Scientist: The target is an anti-sigma factor antagonist from Ectothiorhodospiraceae, possibly just one domain of it.
Target: MPLTTSYSDEDGELIIRISGQFDFGLHRDFRDAYRNATGVRRFVVDLADTEYMDSSALGMLLLLREHAESHSSQVELRNVSGELERILRIANFHQLFPMRN
Starting binder: GKEEAEEYQKEGDELKEKYNLDVDIKVDYDEEEDLYEVLLVSKDDSGYEFELSLKTDDEEEVKIFVNYVKNLN

Here is the predicted structure of the unmutated complex.
Amino acid sequence: MPLTTSYSDEDGELIIRISGQFDFGLHRDFRDAYRNATGVRRFVVDLADTEYMDSSALGMLLLLREHAESHSSQVELRNVSGELERILRIANFHQLFPMRN
Amino acid sequence: GKEEAEEYQKEGDELKEKYNLDVDIKVDYDEEEDLYEVLLVSKDDSGYEFELSLKTDDEEEVKIFVNYVKNLN
């Protein structure tokens, strides 16, 4: 599955895991992963198995951040690889999203 | 639709001019897919070009994206 979700009751985290290509093909599934979630303290985008990320993926992350802010929720990126981190830094996303392991 | 996309394009152009931003902003409407398409092209502090894109049927997402140009410097 290119996109999977899991919810951690203990931490109040909704984890969105992206495997392979993070691009426009995932837009509907990515939006549906968070749009109707309630009681989420932190949205986590787990990029451990992400092989590629394009400009539409960056757009999707921005939309998630806006959603989280409007619901008083946090957003963080996890397991960002060196190449993906470079892409995110060029777009200045390291200032917008905490990045954790 | 198409008329709304032209309005959002104009809003983006106005923000670019107001804040003297070095960005390219394109807002289009794809009638076949019934989707808005937004493209923002900018440069980082070192001069490398990057882009952000959006395809959506939700006009609020378009507005969020267009207003984000203020943060692209």
The structures and binding effects we discuss are all computed, not measured, and may be wrong. Round one is Y48->E, on the binder's strand 3. Y48 has no steady contact with the target. Does binding rise?

Colleague: Yes, it is predicted to rise, by a clear margin, so E48 joins the current lead. E48 now rests against the target's I90, though binder residues D44 and Y68 lose their contacts with I90 and L96. Perhaps a slim, flexible side chain settles here more easily than a bulky ring.

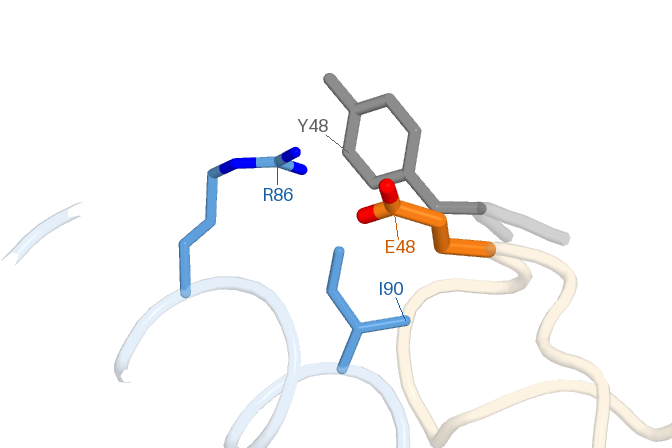
Close-up of Y48->E near target residues R86 and I90, with the old side chain gray, the new one orange and the target blue. Each close-up shows one of several predicted models, with close polar atoms joined by dashes; the text counts only contacts that most of the models share.

Scientist: Next is S53->G, also on strand 3. S53 pairs backbone to backbone with the target's S55, and its side chain hydrogen-bonds to S55 and to the backbone of S56. How well does the binder bind after that?

Colleague: Probably much less well than before, so S53 stays. G53 keeps only the backbone pairing with S55. Binder residue L35 gains a contact with F24, but that doesn't offset the damage. Glycine has no side chain to hydrogen-bond with, which is the likely reason.

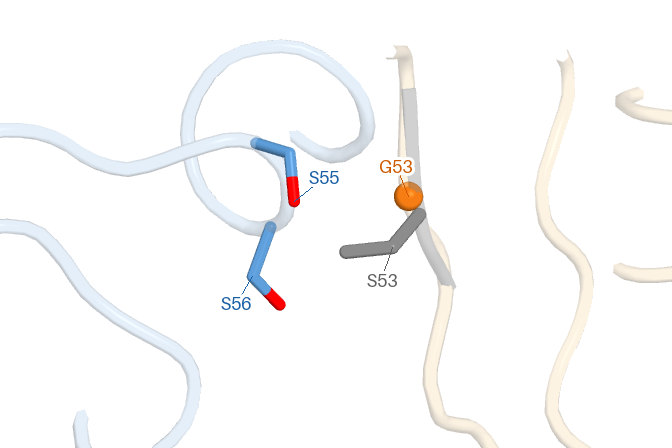
Close-up of S53->G with target residues S55 and S56.

Scientist: Round three is L52->I, in the middle of strand 3. L52 sits against a greasy patch of the target: L58, L62 and F93. Should this be considered a gain-of-binding variant?

Colleague: Yes, a plain gain is predicted, and I52 is carried forward. It touches the same three residues, so the contacts don't explain the improvement. One possibility is that isoleucine, branched close to the backbone, is more at home in a strand than leucine.

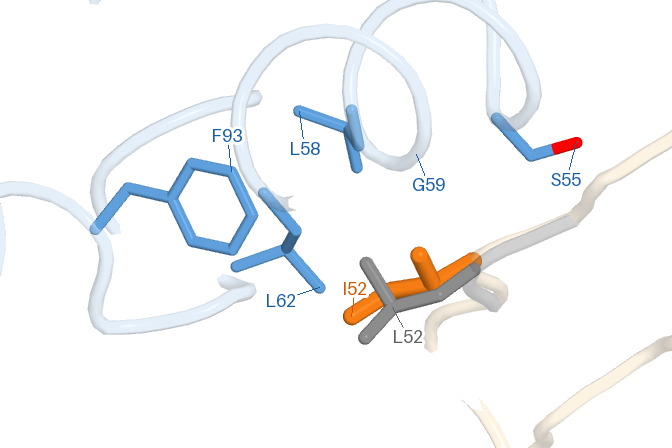
Close-up of L52->I with target residues L58, L62 and F93 among those drawn.

Scientist: S53->G comes up again, now with E48 and I52 in the current lead. S53 still has its backbone pairing with S55 and its side-chain hydrogen bonds to S55 and S56. Does binding rise in this setting?

Colleague: No, it is predicted to fall, though less steeply than in round two. The current lead keeps S53. Once more only the backbone pairing with S55 survives, and the missing serine side chain is again the likely cause.

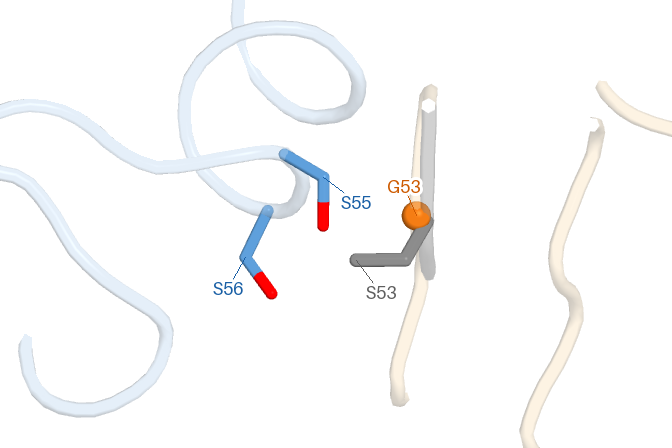
Close-up of S53->G in the updated binder, with target residues S55 and S56.

Scientist: Now helix 2, with E61->L. E61 hydrogen-bonds to the target's H27, forms a salt bridge with R31 and lies along L63. How well does the binder bind with leucine there?

Colleague: Probably far less well, so E61 stays. The model can't place L61 reliably, and no new contacts can be read from it. Leucine has no charge to offer R31 and can't hydrogen-bond through its side chain, which plausibly accounts for the drop.

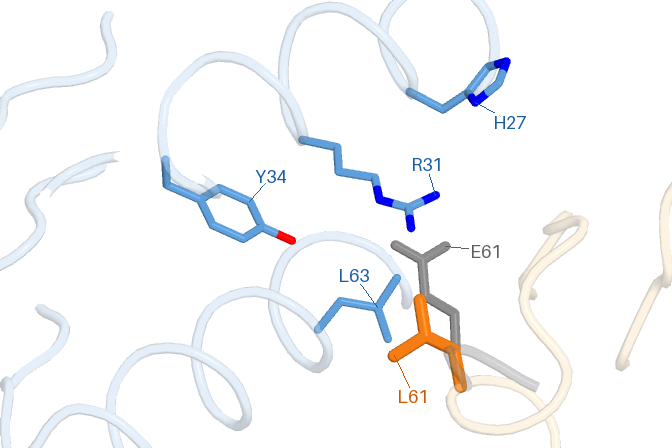
Close-up of E61->L with target residues H27, R31 and L63 among those drawn.

Scientist: Round six is S46->K, in the loop between strands 2 and 3. S46 has no steady contact with the target. Is this a gain-of-binding variant?

Colleague: No, binding is predicted to be neutral, and the current lead is unchanged. K46 finds no steady contact either. The position seems to lie outside the interface, so the added positive charge has little to act on.

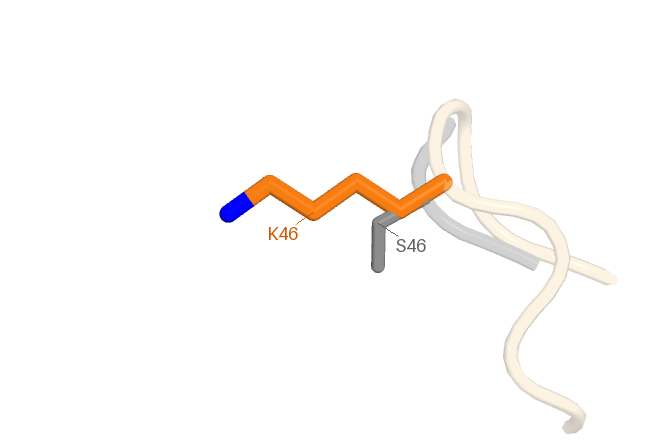
Close-up of S46->K, where no target residue is close enough to be drawn.

Scientist: Then D44->V, on strand 2. D44 rests against the target's I90, and valine would put a greasy side chain beside another one. Does binding rise?

Colleague: No, the prediction is a clear fall, and D44 stays. V44 makes only fleeting contact with I90 and N92. Valine's greasy character doesn't help if it fails to settle on I90, and that weaker contact may be the reason.

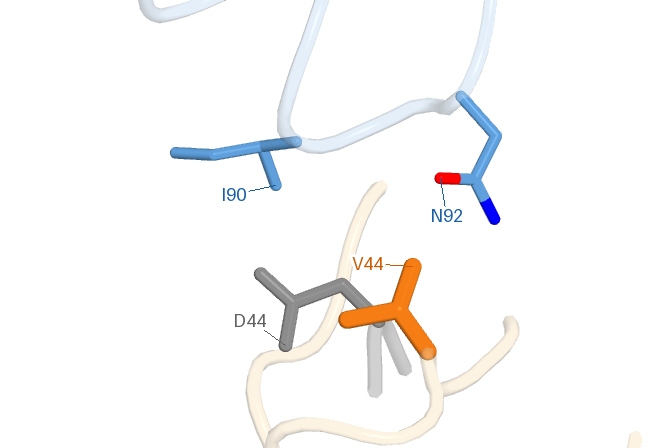
Close-up of D44->V with target residues I90 and N92.

Scientist: Next, E33->F, in the loop before strand 2. E33 touches nothing on the target steadily. How well does the binder bind after this change?

Colleague: Probably about as well as before, so the current lead doesn't move. F33 makes no steady contact either. A large aromatic ring can add grip only where it has a surface to lie on, and here it seems to have none.

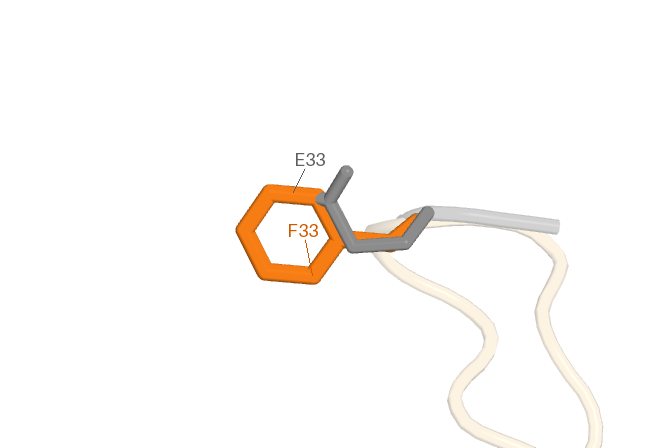
Close-up of E33->F, where no target residue is close enough to be drawn.

Scientist: Round nine is L54->Q, on strand 3. L54 only grazes the target's H27 and L63. Should glutamine there count as a gain of binding?

Colleague: No, it is predicted to lose binding, and L54 is kept. Q54 actually lies more firmly against L63, but E61 on the binder loses its hydrogen bond to H27. A polar side chain is probably a poor partner for greasy L63, and the lost bond may add to the cost.

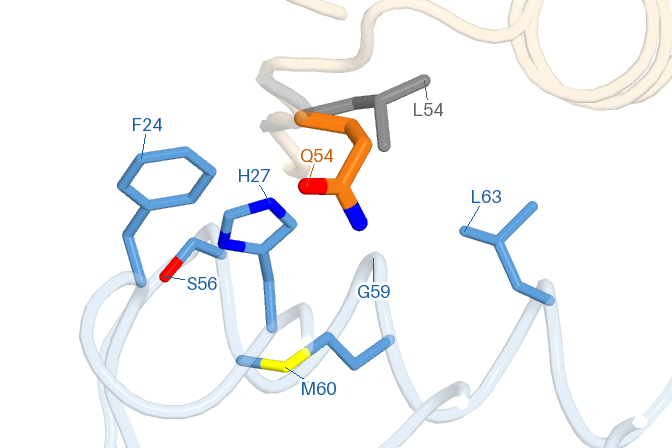
Close-up of L54->Q with target residues H27 and L63 among those drawn.

Scientist: The same position again, this time L54->R. The starting point is still a leucine grazing H27 and L63. Does binding rise with a long, positively charged side chain?

Colleague: No, a large fall is predicted, and L54 stays. R54 reaches L63 but sits near the target's R31, which is also positive. Elsewhere on the binder, D57 loses its salt bridge with R31, E48 its contact with I90, and S53 some of its contact with S55. Repulsion between the two arginines is a likely contributor.

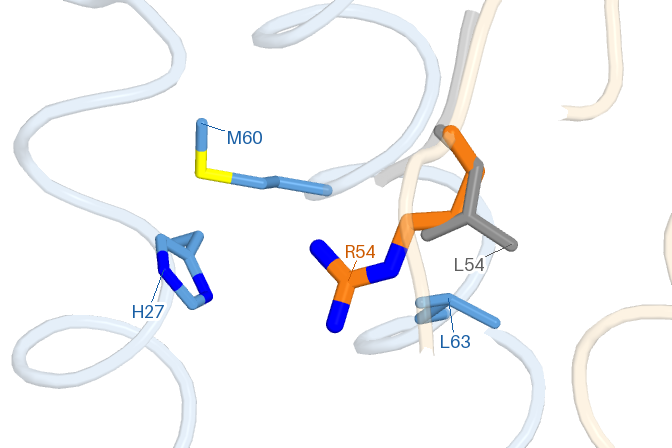
Close-up of L54->R with target residues H27, M60 and L63.

Scientist: Back to position 48, with E48->Q. In the current lead, E48 forms a salt bridge with the target's R86 and rests on I90. How well does the binder bind without that charge?

Colleague: Probably about as well as before, so E48 remains. Q48 gives up the salt bridge but keeps I90. The charge pairing with R86 therefore seems to contribute little, at least in the predictions.

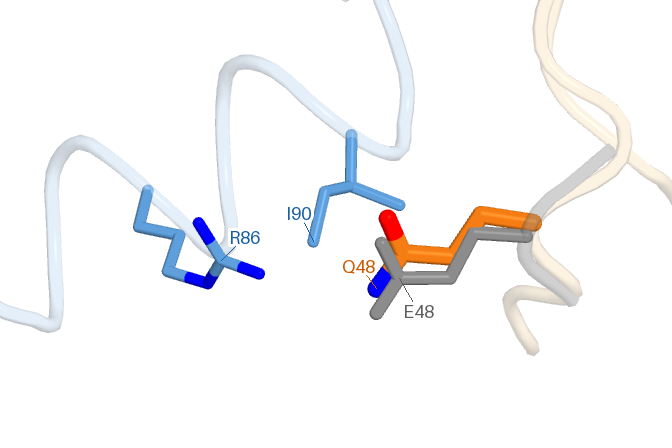
Close-up of E48->Q with target residues R86 and I90.

Scientist: Round twelve is F65->L, on helix 2. F65 lies against the target's G59. Is this a gain-of-binding variant?

Colleague: Yes, a clear gain is predicted, and L65 enters the current lead. L65 contacts L62 instead of G59, and binder residue L54 now sits properly against L63. The smaller, flexible leucine may simply fit this spot better than a rigid ring.

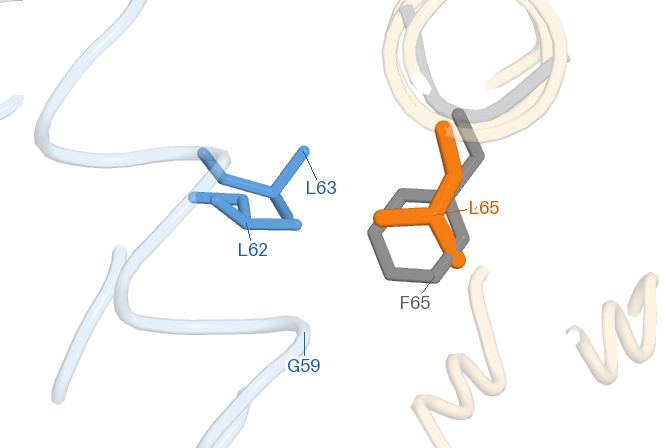
Close-up of F65->L with target residues G59, L62 and L63.

Scientist: Now I52->F. I52 touches L58, L62 and F93, and phenylalanine offers more greasy surface. Does binding rise?

Colleague: No, it is predicted to fall sharply, so I52 stays. F52 holds all three contacts and adds A91, and E51 gains one with S55, yet L65 loses its hold on L62. More contact isn't better here. The ring is probably too big for the space and disturbs its neighbor.

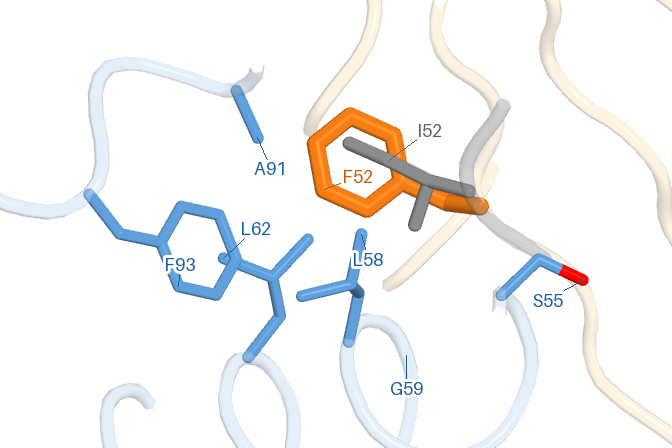
Close-up of I52->F with target residues L58, L62, A91 and F93 among those drawn.

Scientist: D44->S returns to strand 2, where D44 still rests against I90. How well does the binder bind with a small, uncharged residue?

Colleague: Probably about as well as before, and D44 stays in the current lead. S44 keeps the contact with I90. Aspartate's negative charge seems unimportant at this position.

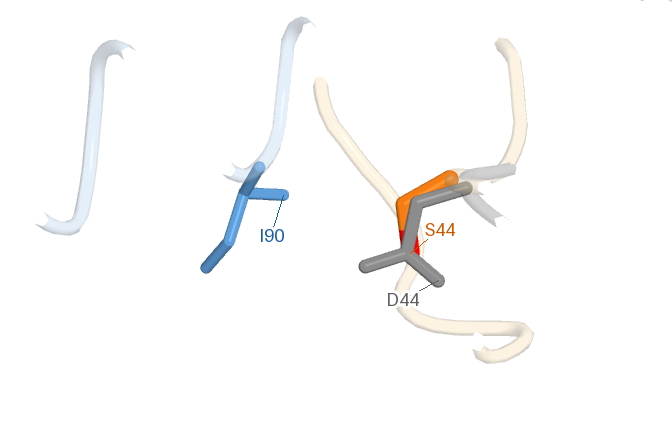
Close-up of D44->S with target residue I90.

Scientist: Round fifteen is D57->W, in the loop before helix 2. D57 forms a salt bridge with the target's R31. Should tryptophan be considered a gain of binding?

Colleague: No, the predicted effect is neutral, and D57 stays. W57 spreads over H27, R28 and R31, while its neighbor D58 takes up a salt bridge with R31. The new contacts probably make up for the lost one without adding to it.

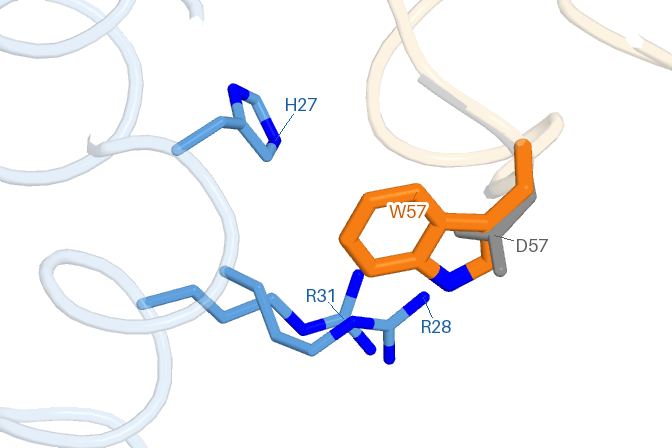
Close-up of D57->W with target residues H27, R28 and R31.

Scientist: Then L65->Y, on helix 2, where L65 touches L62. Tyrosine brings back a ring, plus a hydroxyl. Does binding rise?

Colleague: No, a large fall is predicted, and L65 stays. Y65 hydrogen-bonds to the backbone of G59 and touches G59 and L63, but the contact with L62 goes, as does L54's with L63. As with phenylalanine, the ring is probably too bulky here, and one hydrogen bond doesn't rescue it.

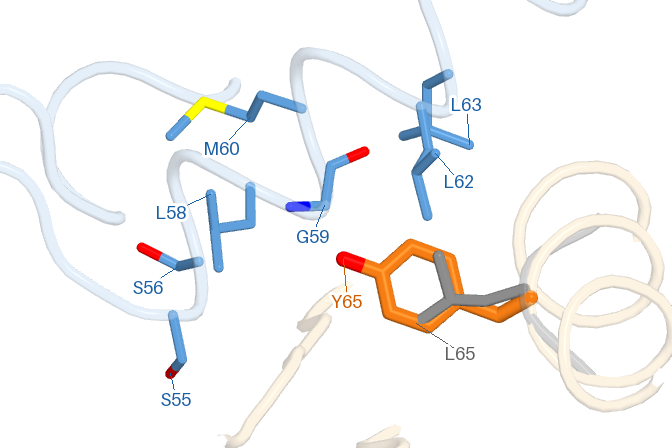
Close-up of L65->Y with target residues G59, L62 and L63 among those drawn.

Scientist: Last is L35->G, on strand 2. L35 rests against the target's F24. How well does the binder bind without that side chain?

Colleague: Probably about as well as before, so L35 stays. G35 has no steady contact with the target, which suggests that the touch on F24 adds little.

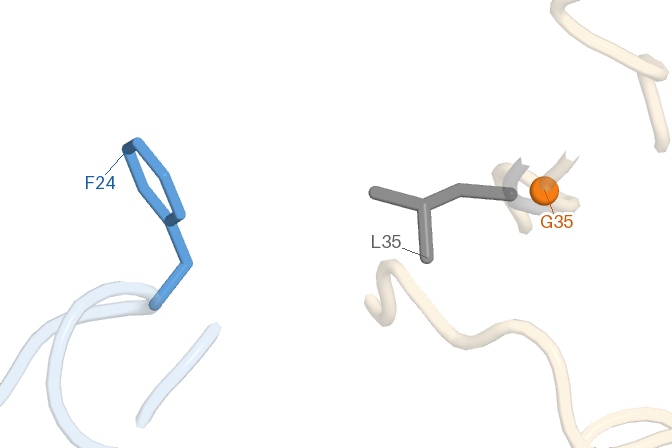
Close-up of L35->G with target residue F24.

Scientist: So where does that leave the design?

Colleague: The best design carries three changes, Y48->E, L52->I and F65->L, and is predicted to bind far better than the start.
Final binder: GKEEAEEYQKEGDELKEKYNLDVDIKVDYDEEEDLYEVLLVSKDDSGEEFEISLKTDDEEEVKILVNYVKNLN

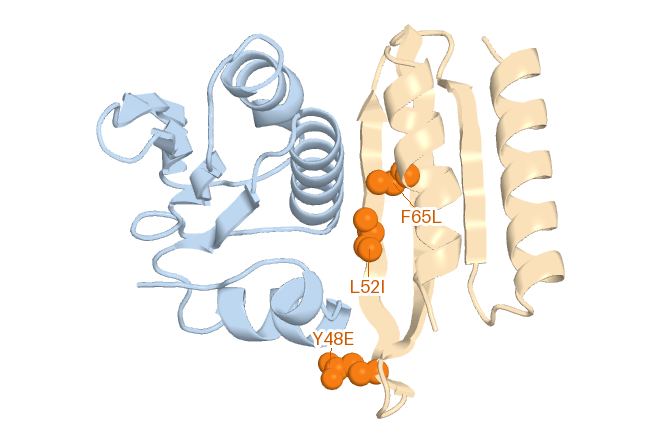
The whole final complex, with the target pale blue, the binder pale orange and the side chains that differ from the start as orange spheres.

Scientist: What does this target want from a binder, then?

Colleague: The predictions favor a greasy center with polar anchors around it. At 52, facing L58, L62 and F93, they favor a mid-sized aliphatic, isoleucine over leucine, and disfavor phenylalanine. At 65, near G59 and L62, leucine beats both aromatic rings. Position 54, beside L63, should stay greasy: glutamine costs binding and arginine, close to R31, costs more.

The anchors are S53, whose side chain hydrogen-bonds at S55 and S56, and E61, which meets H27 and R31. Glycine at 53 does badly twice, and leucine at 61 does very badly, though that is the only replacement tried there.

Scientist: And the more forgiving positions?

Colleague: Next to I90, position 48 favors glutamate or glutamine over tyrosine, so the charge looks optional. Position 44 accepts aspartate or serine but not valine. Position 57 takes aspartate or tryptophan, 35 tolerates glycine, and 33 and 46 appear to sit outside the interface. F50, K55, I64 and Y68 also touch the target, but they are never changed, so their importance remains open. The main things to avoid are oversized rings at 52 and 65, positive charge near R31, and judging a change by its number of contacts alone.